Interviewer: The target is phage baseplate assembly protein gpV, from the Rhizobium/Agrobacterium group: MNELRDLLKRIVDAERRMSGMVRSGTVHEVDAENGTIRLMLGGTTEKPFLSPAIPYAQIGGALKLHSPPSIGQQMTIVGTGGDWRQSIAIPMTWSESNPSPGNKGDEHVLTFGPWTISLTGDALTIKGPKVFIDCGGSTFELTGGGLKMVAPDYDFQ

The starting minibinder is: SPPRRYVLPLPFIDENGEEVELPVEFELSDPEEAALALEYFRHAFNVALMMAGSPEEVIEILQEHVDEAAKLLGIEITLRQ

Structure prediction before any mutation:
């Protein structure tokens, strides 16, 4: 009994010392419907060491964001030590497969596919194939083919 | 008290990436001793998950902790895949 309690204390102490450690991997699977991913923590494509399904971090208050991770994205598991099922995955930083879209301290840049949104001291820039603004009864549509504005009323000053 | 059989199913991810049960099985007469053993194996599994670089290494590390407990308790403890 006392020897078993000592053994338990030693393993709990070891686990506690490890609880400040983080484990990182690359996204192997994405379940955007349920808000989870599985990370490749090691191994090879043929014999991977995978995490279980883990929720990924997302803004989820009055402001709600849907921006799922992508396959190959680097992420870190945060939470209870080895019990990854009660943990959360957070994004890391750029990588060789997902490099930074910018290189200057006075710019802020967001890209996705053909889209670029950037801010500098002089401009907000929106680049992409189509900008569509819909306010219910009025629309604004800008494409490479032209500008289309449809509204029940137009007031030019 | 008569010996009772205990089974702790651990949620293990195998080399194919599939979640399977990894049961730790043993018999003990003392329910307090059994409760401590069950708690020990859960923590040992968490430690193995944190230390391992592969599913095979998870099993190897966990087996070491299982063997230590088996020797201390003077019982046979089975770790199945």
């Amino acid at each position: 009994m006392n020897e078993l309690r000592d053994l338990l204390k030693r393993i709990v102490d070891a686990e506690r010392r490890m609880s400040g450690m983080v484990r990182s991997g690359t996204v192997h699977e994405v379940d955007a419907e349920n808000g989870t991913i599985r990370l490749m923590l090691g191994g090879t494509t043929e014999k991977p060491f995978l995490s279980p399904a883990i929720p990924y971090a997302q803004i989820g208050g009055a402001l709600k964001l849907h921006s799922p991770p992508s396959i190959g994205q680097q992420m870190t598991i945060v939470g209870t030590g080895g019990d990854w099922r009660q943990s959360i995955a957070i994004p890391m930083t750029w990588s060789e497969s997902n490099p930074s879209p910018g290189n200057k301290g006075d710019e802020h840049v967001l890209t996705f596919g053909p889209w670029t949104i950037s801010l500098t001291g002089d401009a907000l820039t929106i680049k992409g194939p189509k900008v569509f603004i819909d306010c219910g009864g009025s629309t604004f549509e800008l494409t490479g083919g032209g500008l289309k504005m449809v509204a029940p009323d137009y007031d030019f000053q | 008290s008569p010996p009772r059989r205990y089974v702790l199913p651990l949620p293990f991810i195998d080399e194919n990436g599939e979640e399977v049960e990894l049961p730790v099985e043993f018999e003990l007469s003392d329910p307090e001793e059994a409760a401590l053993a069950l708690e020990y194996f859960r923590h040992a599994f968490n430690v193995a998950l944190m230390m391992a670089g592969s599913p095979e290494e998870v099993i190897e590390i966990l087996q070491e902790h299982v063997d230590e407990a088996a020797k201390l308790l003077g019982i046979e403890i089975t770790l199945r895949q």

Designer: All structures and binding effects here are a model's predictions, not measurements.

Interviewer: The first candidate makes the binder replacements L49F and A52G. Both original residues hydrogen-bond through their backbones to target R23, and L49 also touches target W84. Is an improvement predicted?

Designer: No, it is roughly equal, so the starting design remains the reference. Both backbone bonds survive, while the phenylalanine trades W84 for target F49 and P52.

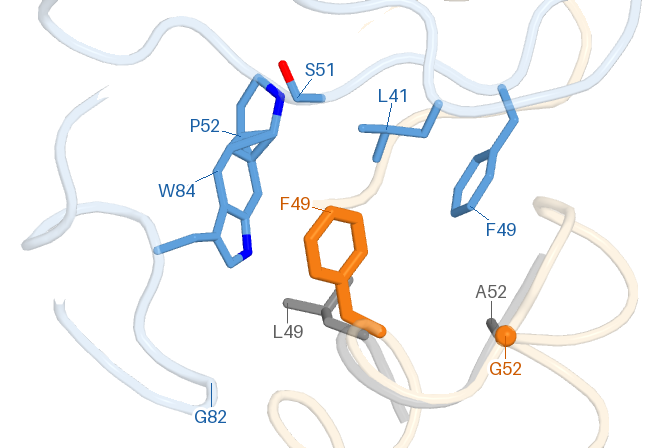
L49F and A52G near target F49, P52 and W84, with old side chains gray, new ones orange and target residues blue. Throughout, dashed lines are the polar contacts of just the one model drawn; the text follows the consensus of the predictions, so the two can differ.

Interviewer: Next come P11Q and N46K. Binder P11 has no steady contact, while N46 hydrogen-bonds to target E15 and touches G82. Should this bind worse?

Designer: Yes, it is predicted to. The lysine forms a salt bridge with target E15 but loses G82, and binder G17 loses its bond to target R38. Q11 makes no steady contact, though it could disturb its strand.

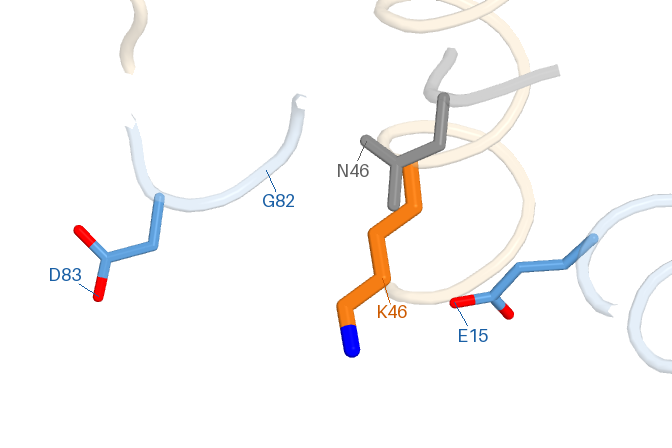
N46K beside target E15, G82 and D83.

Interviewer: Binder I13 rests on target L50 and P52, and A69 grazes target L7. Predict the consequence of I13D with A69M.

Designer: Probably far weaker engagement, with no reliable placement of the binder. Aspartate may suit that nonpolar patch poorly, or methionine may crowd its neighbors.

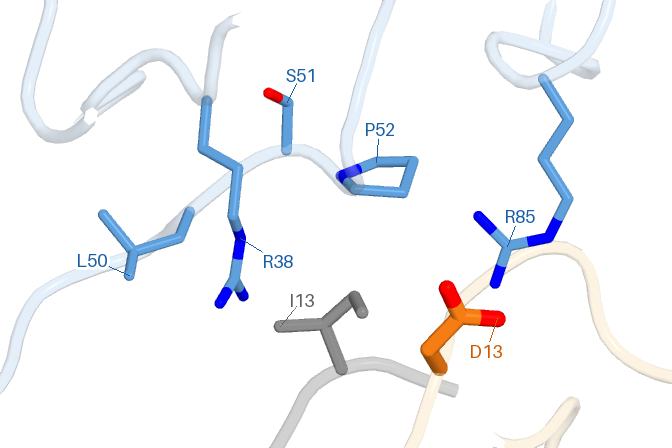
I13D overlaid on the reference pose, near target L50 and P52.

Interviewer: Binder E15 skims target K47 and P48, N46 meets target E15 and G82, and P55 touches target F49. How do E15Y, N46R and P55V alter the interaction?

Designer: The predicted interaction is enhanced, and this becomes the reference. The tyrosine lies against target K47 and P48, the arginine salt-bridges target E15 while keeping G82, and the valine retains target F49. Binder G53 also gains a backbone bond to target G43. Broader packing plausibly helps, but no single replacement can take the credit.

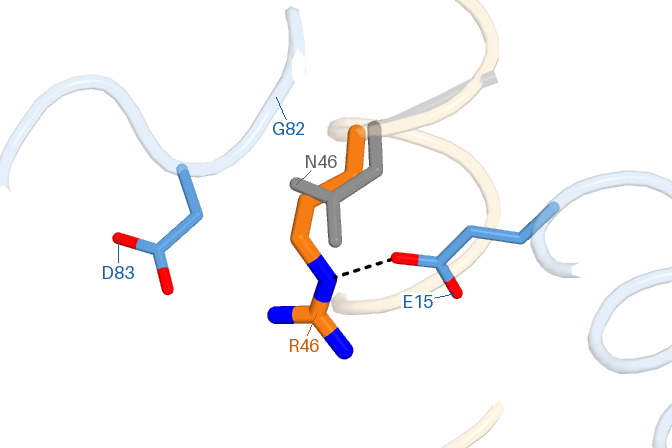
N46R with target E15, G82 and D83.

Interviewer: Binder A52 bonds to target R23 and touches F49, while L72 covers target E3, L4 and L7. Are A52P and L72R predicted to improve on the new reference?

Designer: No, they are a large step backward, with no dependable pose. Proline may distort the loop that holds target R23, though the arginine could also contribute.

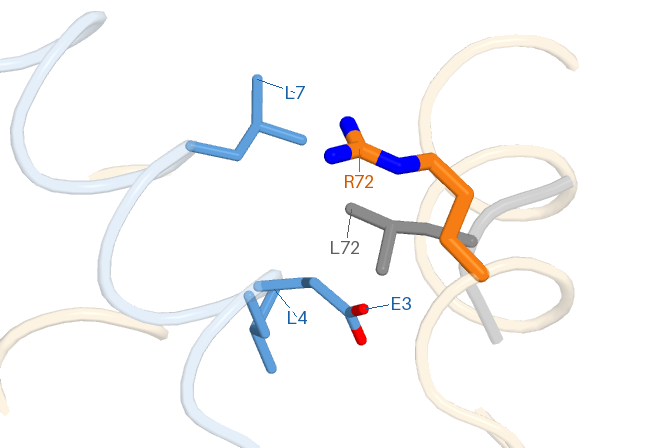
L72R near target E3, L4 and L7.

Interviewer: Binder E33 touches target M1 and L4, and L36 touches target L4 and R5. Will E33D with L36Y bind worse?

Designer: Yes, far worse in the prediction. The shorter aspartate loses target M1. The tyrosine adds target L8 and a hydrogen bond to R5, but contacts disappear farther along the binder helix, so its bulk may shift the fit.

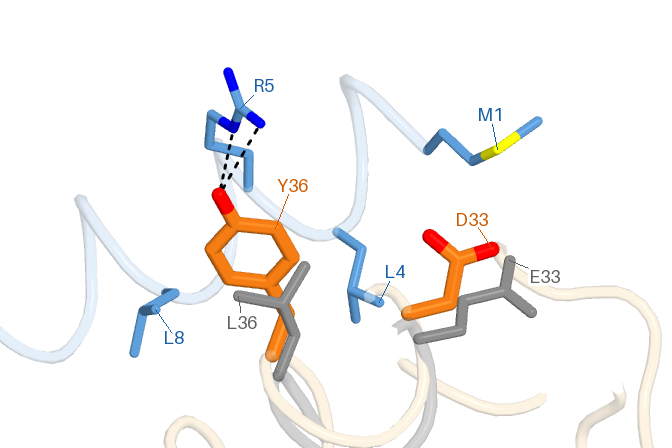
L36Y and E33D against target M1, L4, R5 and L8.

Interviewer: What follows from E32P and E39Q? Binder E32 only brushes target M1, and E39 lies against target L8.

Designer: Probably weaker engagement. Both contacts persist, although binder I13 loses target L50 and R46 loses target G82. The local contacts don't explain the decline.

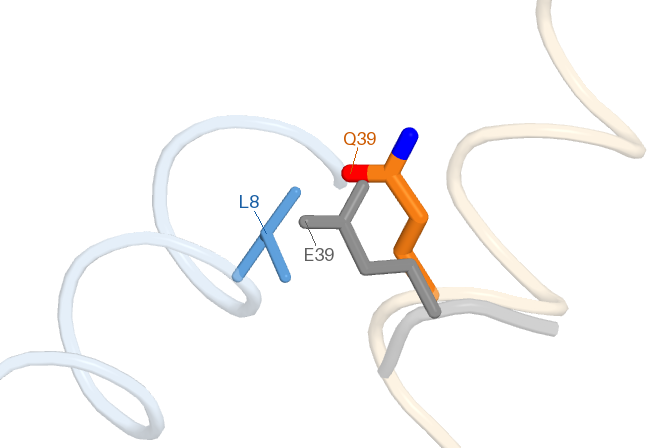
E39Q beside target L8.

Interviewer: Binder G17 makes a backbone bond to target R38, and A37 grazes target L4. State the effect of G17Q with A37S.

Designer: The modelled interaction is greatly diminished, and the binder finds no convincing position. Glycine may permit a backbone shape that glutamine resists, although serine could also unsettle the helix.

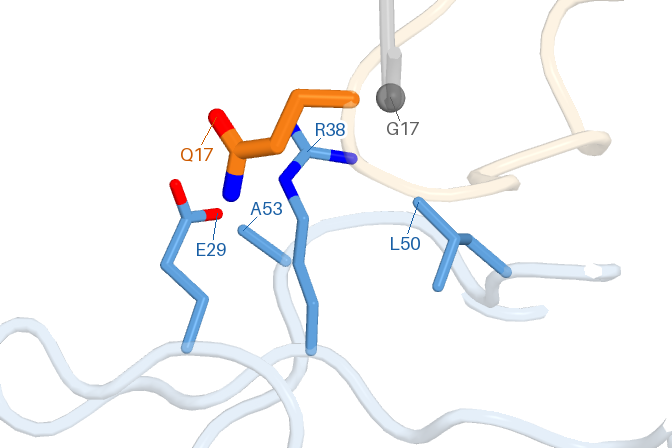
G17Q overlaid on the reference pose, near target R38 and L50.

Interviewer: Would E39Y with S54A be an improvement? Binder E39 touches target L8, and S54 skims target G43 and F49.

Designer: No, the prediction is much poorer, with no trustworthy pose. The ring may be too bulky, or the serine's hydroxyl may help start the second helix.

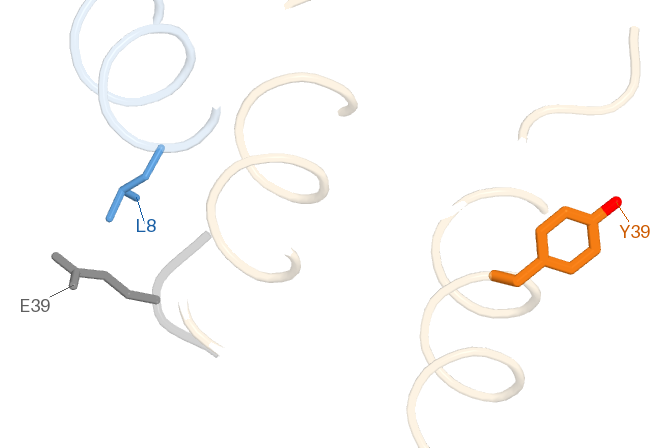
E39Y overlaid on the reference pose, beside target L8.

Interviewer: Binder H43 sits on target I11 and V12 and hydrogen-bonds to target E15. Binder E56 brushes target K47. Do H43Q and E56L weaken binding?

Designer: Yes, predicted binding is far worse. The glutamine keeps only target I11, and the leucine has no steady partner. Histidine's combination of a flat ring and a hydrogen bond seems hard to replace, though it isn't changed alone.

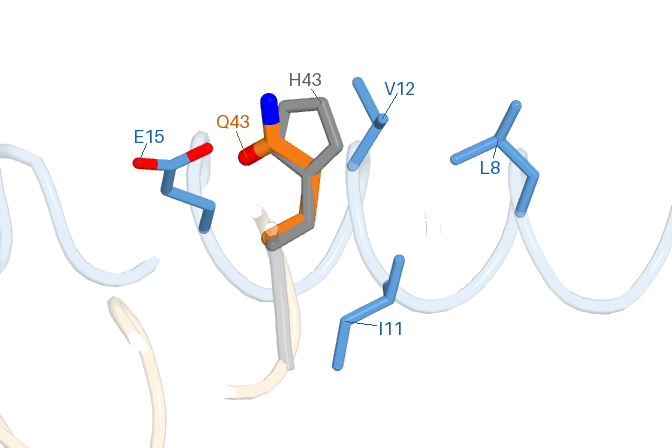
H43Q facing target I11, V12 and E15.

Interviewer: Binder R46 salt-bridges target E15 and touches G82, while E68 touches target L7. Predict the consequence of R46M and E68D.

Designer: Probably no real change, and the reference stays. The methionine still touches both partners, and the aspartate loses L7. Lysine earlier had the salt bridge without G82, so reach may matter more than charge at 46.

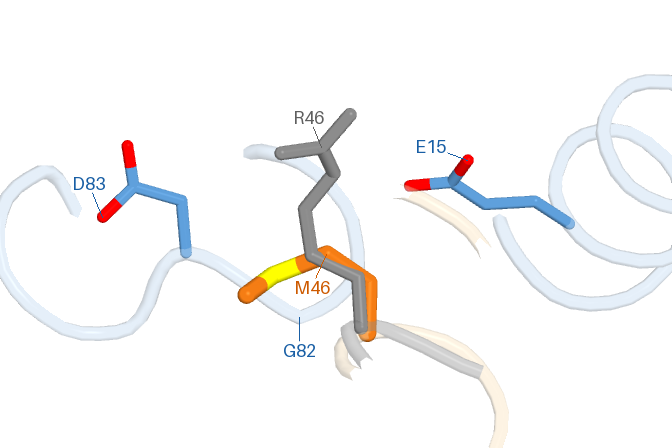
R46M near target E15, G82 and D83.

Interviewer: Binder E33 meets target M1 and L4, and S54 lightly meets target G43 and F49. What do E33K and S54E do?

Designer: They sharply diminish the predicted interaction. The lysine loses target L4, the glutamate only grazes target F49, and binder G17's bond to target R38 disappears. Either replacement could be responsible.

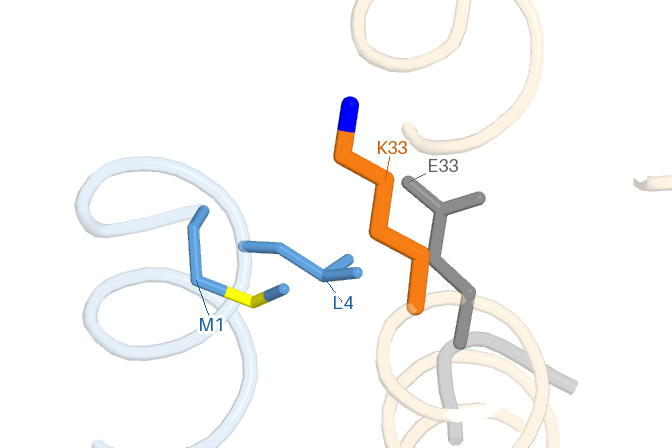
E33K beside target M1 and L4.

Interviewer: Starting from those same E33 contacts, and binder E68 on target L7, is E33F with E68Q a predicted improvement?

Designer: No, a step backward. The phenylalanine touches only target M1, and the glutamine keeps L7. Binder E56 gains a salt bridge to target K47, evidently without compensating. Glutamate may suit 33 by helping stabilize the helix's start.

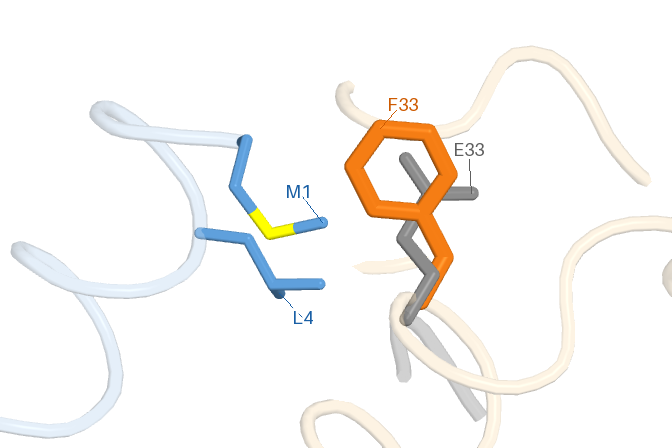
E33F near target M1 and L4.

Interviewer: Binder L49 bonds through its backbone to target R23, and L72 covers target E3, L4 and L7. Will L49E with L72E bind worse?

Designer: No, it is expected to bind better, and it becomes the reference. E49 keeps the backbone bond, salt-bridges target R85, and both touches and hydrogen-bonds to W84, despite the like charge of target D83 nearby. Binder P11 now bonds to R85, and I13 reaches W84. E72 keeps target E3 and L7 but loses L4. The network around 49 is the likelier cause, though it isn't isolated.

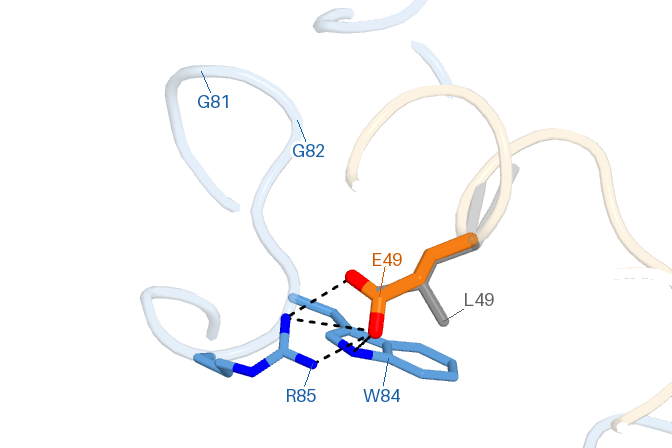
L49E among target G82, W84 and R85.

Interviewer: Binder E18 salt-bridges target R38, and A52 has its backbone bond to target R23. What should E18V with A52L do?

Designer: Probably weaken engagement greatly, as no reliable pose emerges. Valine cannot form that salt bridge, and leucine may crowd the loop.

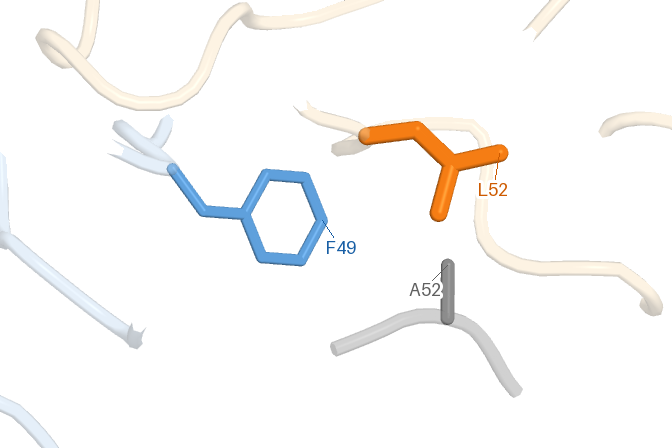
A52L overlaid on the reference pose, beside target F49.

Interviewer: Binder E32 touches target M1, and G53 skims target R23, G42, G43 and F49. State the effect of E32H and G53I.

Designer: The predicted interaction is much diminished, without a credible placement. A branched side chain probably fits badly so close to the target's backbone, though the histidine may share the blame.

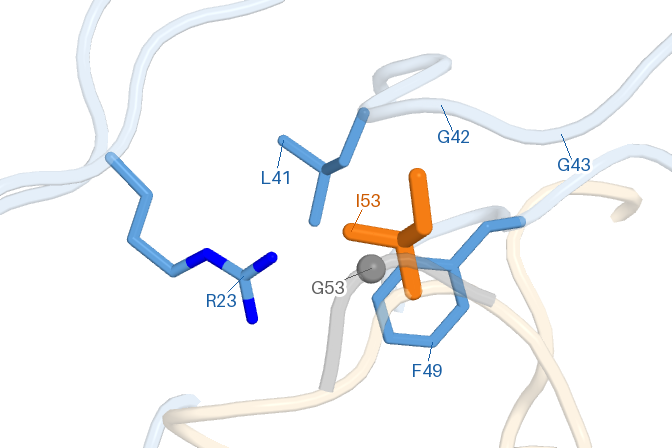
G53I overlaid on the reference pose, near target R23, G42, G43 and F49.

Interviewer: Binder L36 lies on target L4 and R5, and A52 bonds to target R23. Is L36V with A52L predicted to improve things?

Designer: No, it falls far behind, with no dependable pose. Valine may reach too little of the target helix. However, both A52L candidates fare this way, while glycine is tolerated, suggesting limited room at 52.

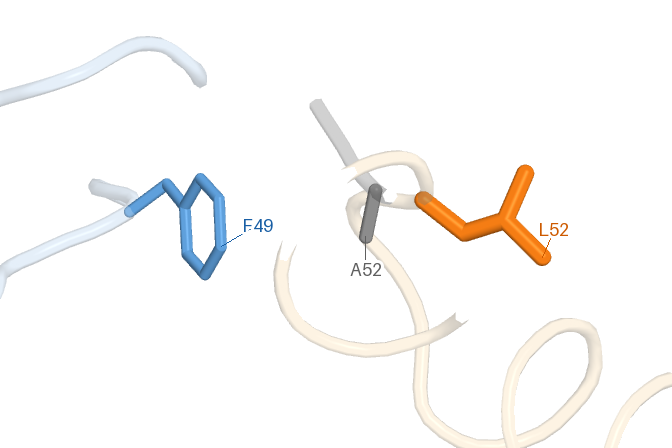
A52L overlaid on the reference pose, next to target F49.

Interviewer: Which design is best overall?

Designer: The one carrying E15Y, N46R, L49E, P55V and L72E. Its predicted binding is far better than the start's, and its modelled interface is confident: SPPRRYVLPLPFIDYNGEEVELPVEFELSDPEEAALALEYFRHAFRVAEMMAGSVEEVIEILQEHVDEAAKELGIEITLRQ

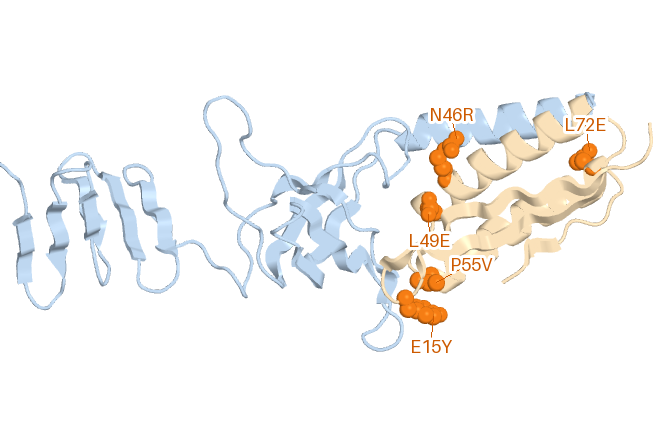
The final complex, with the target pale blue, the binder pale orange and changed side chains as orange spheres.

Interviewer: What does this target want from a binder?

Designer: The predictions favor a closely fitted helix along target L4, L7, L8, I11 and M18. Binder L36, Y40, V47 and M51 supply nonpolar packing, while H43 and a long side chain at 46 meet target E15.

Beyond that helix, they favor glutamate at 49 for target W84 and R85, binder G17 and E18 for target R38, and binder I13, Y15, V55 and V58 against the target's K47 to P52 stretch.

They suggest avoiding bulk at binder 52 and 53, proline at 52, charge at 13, resizing L36, and replacing G17, E33, H43 or S54. Those warnings come from paired replacements, so each is an inference.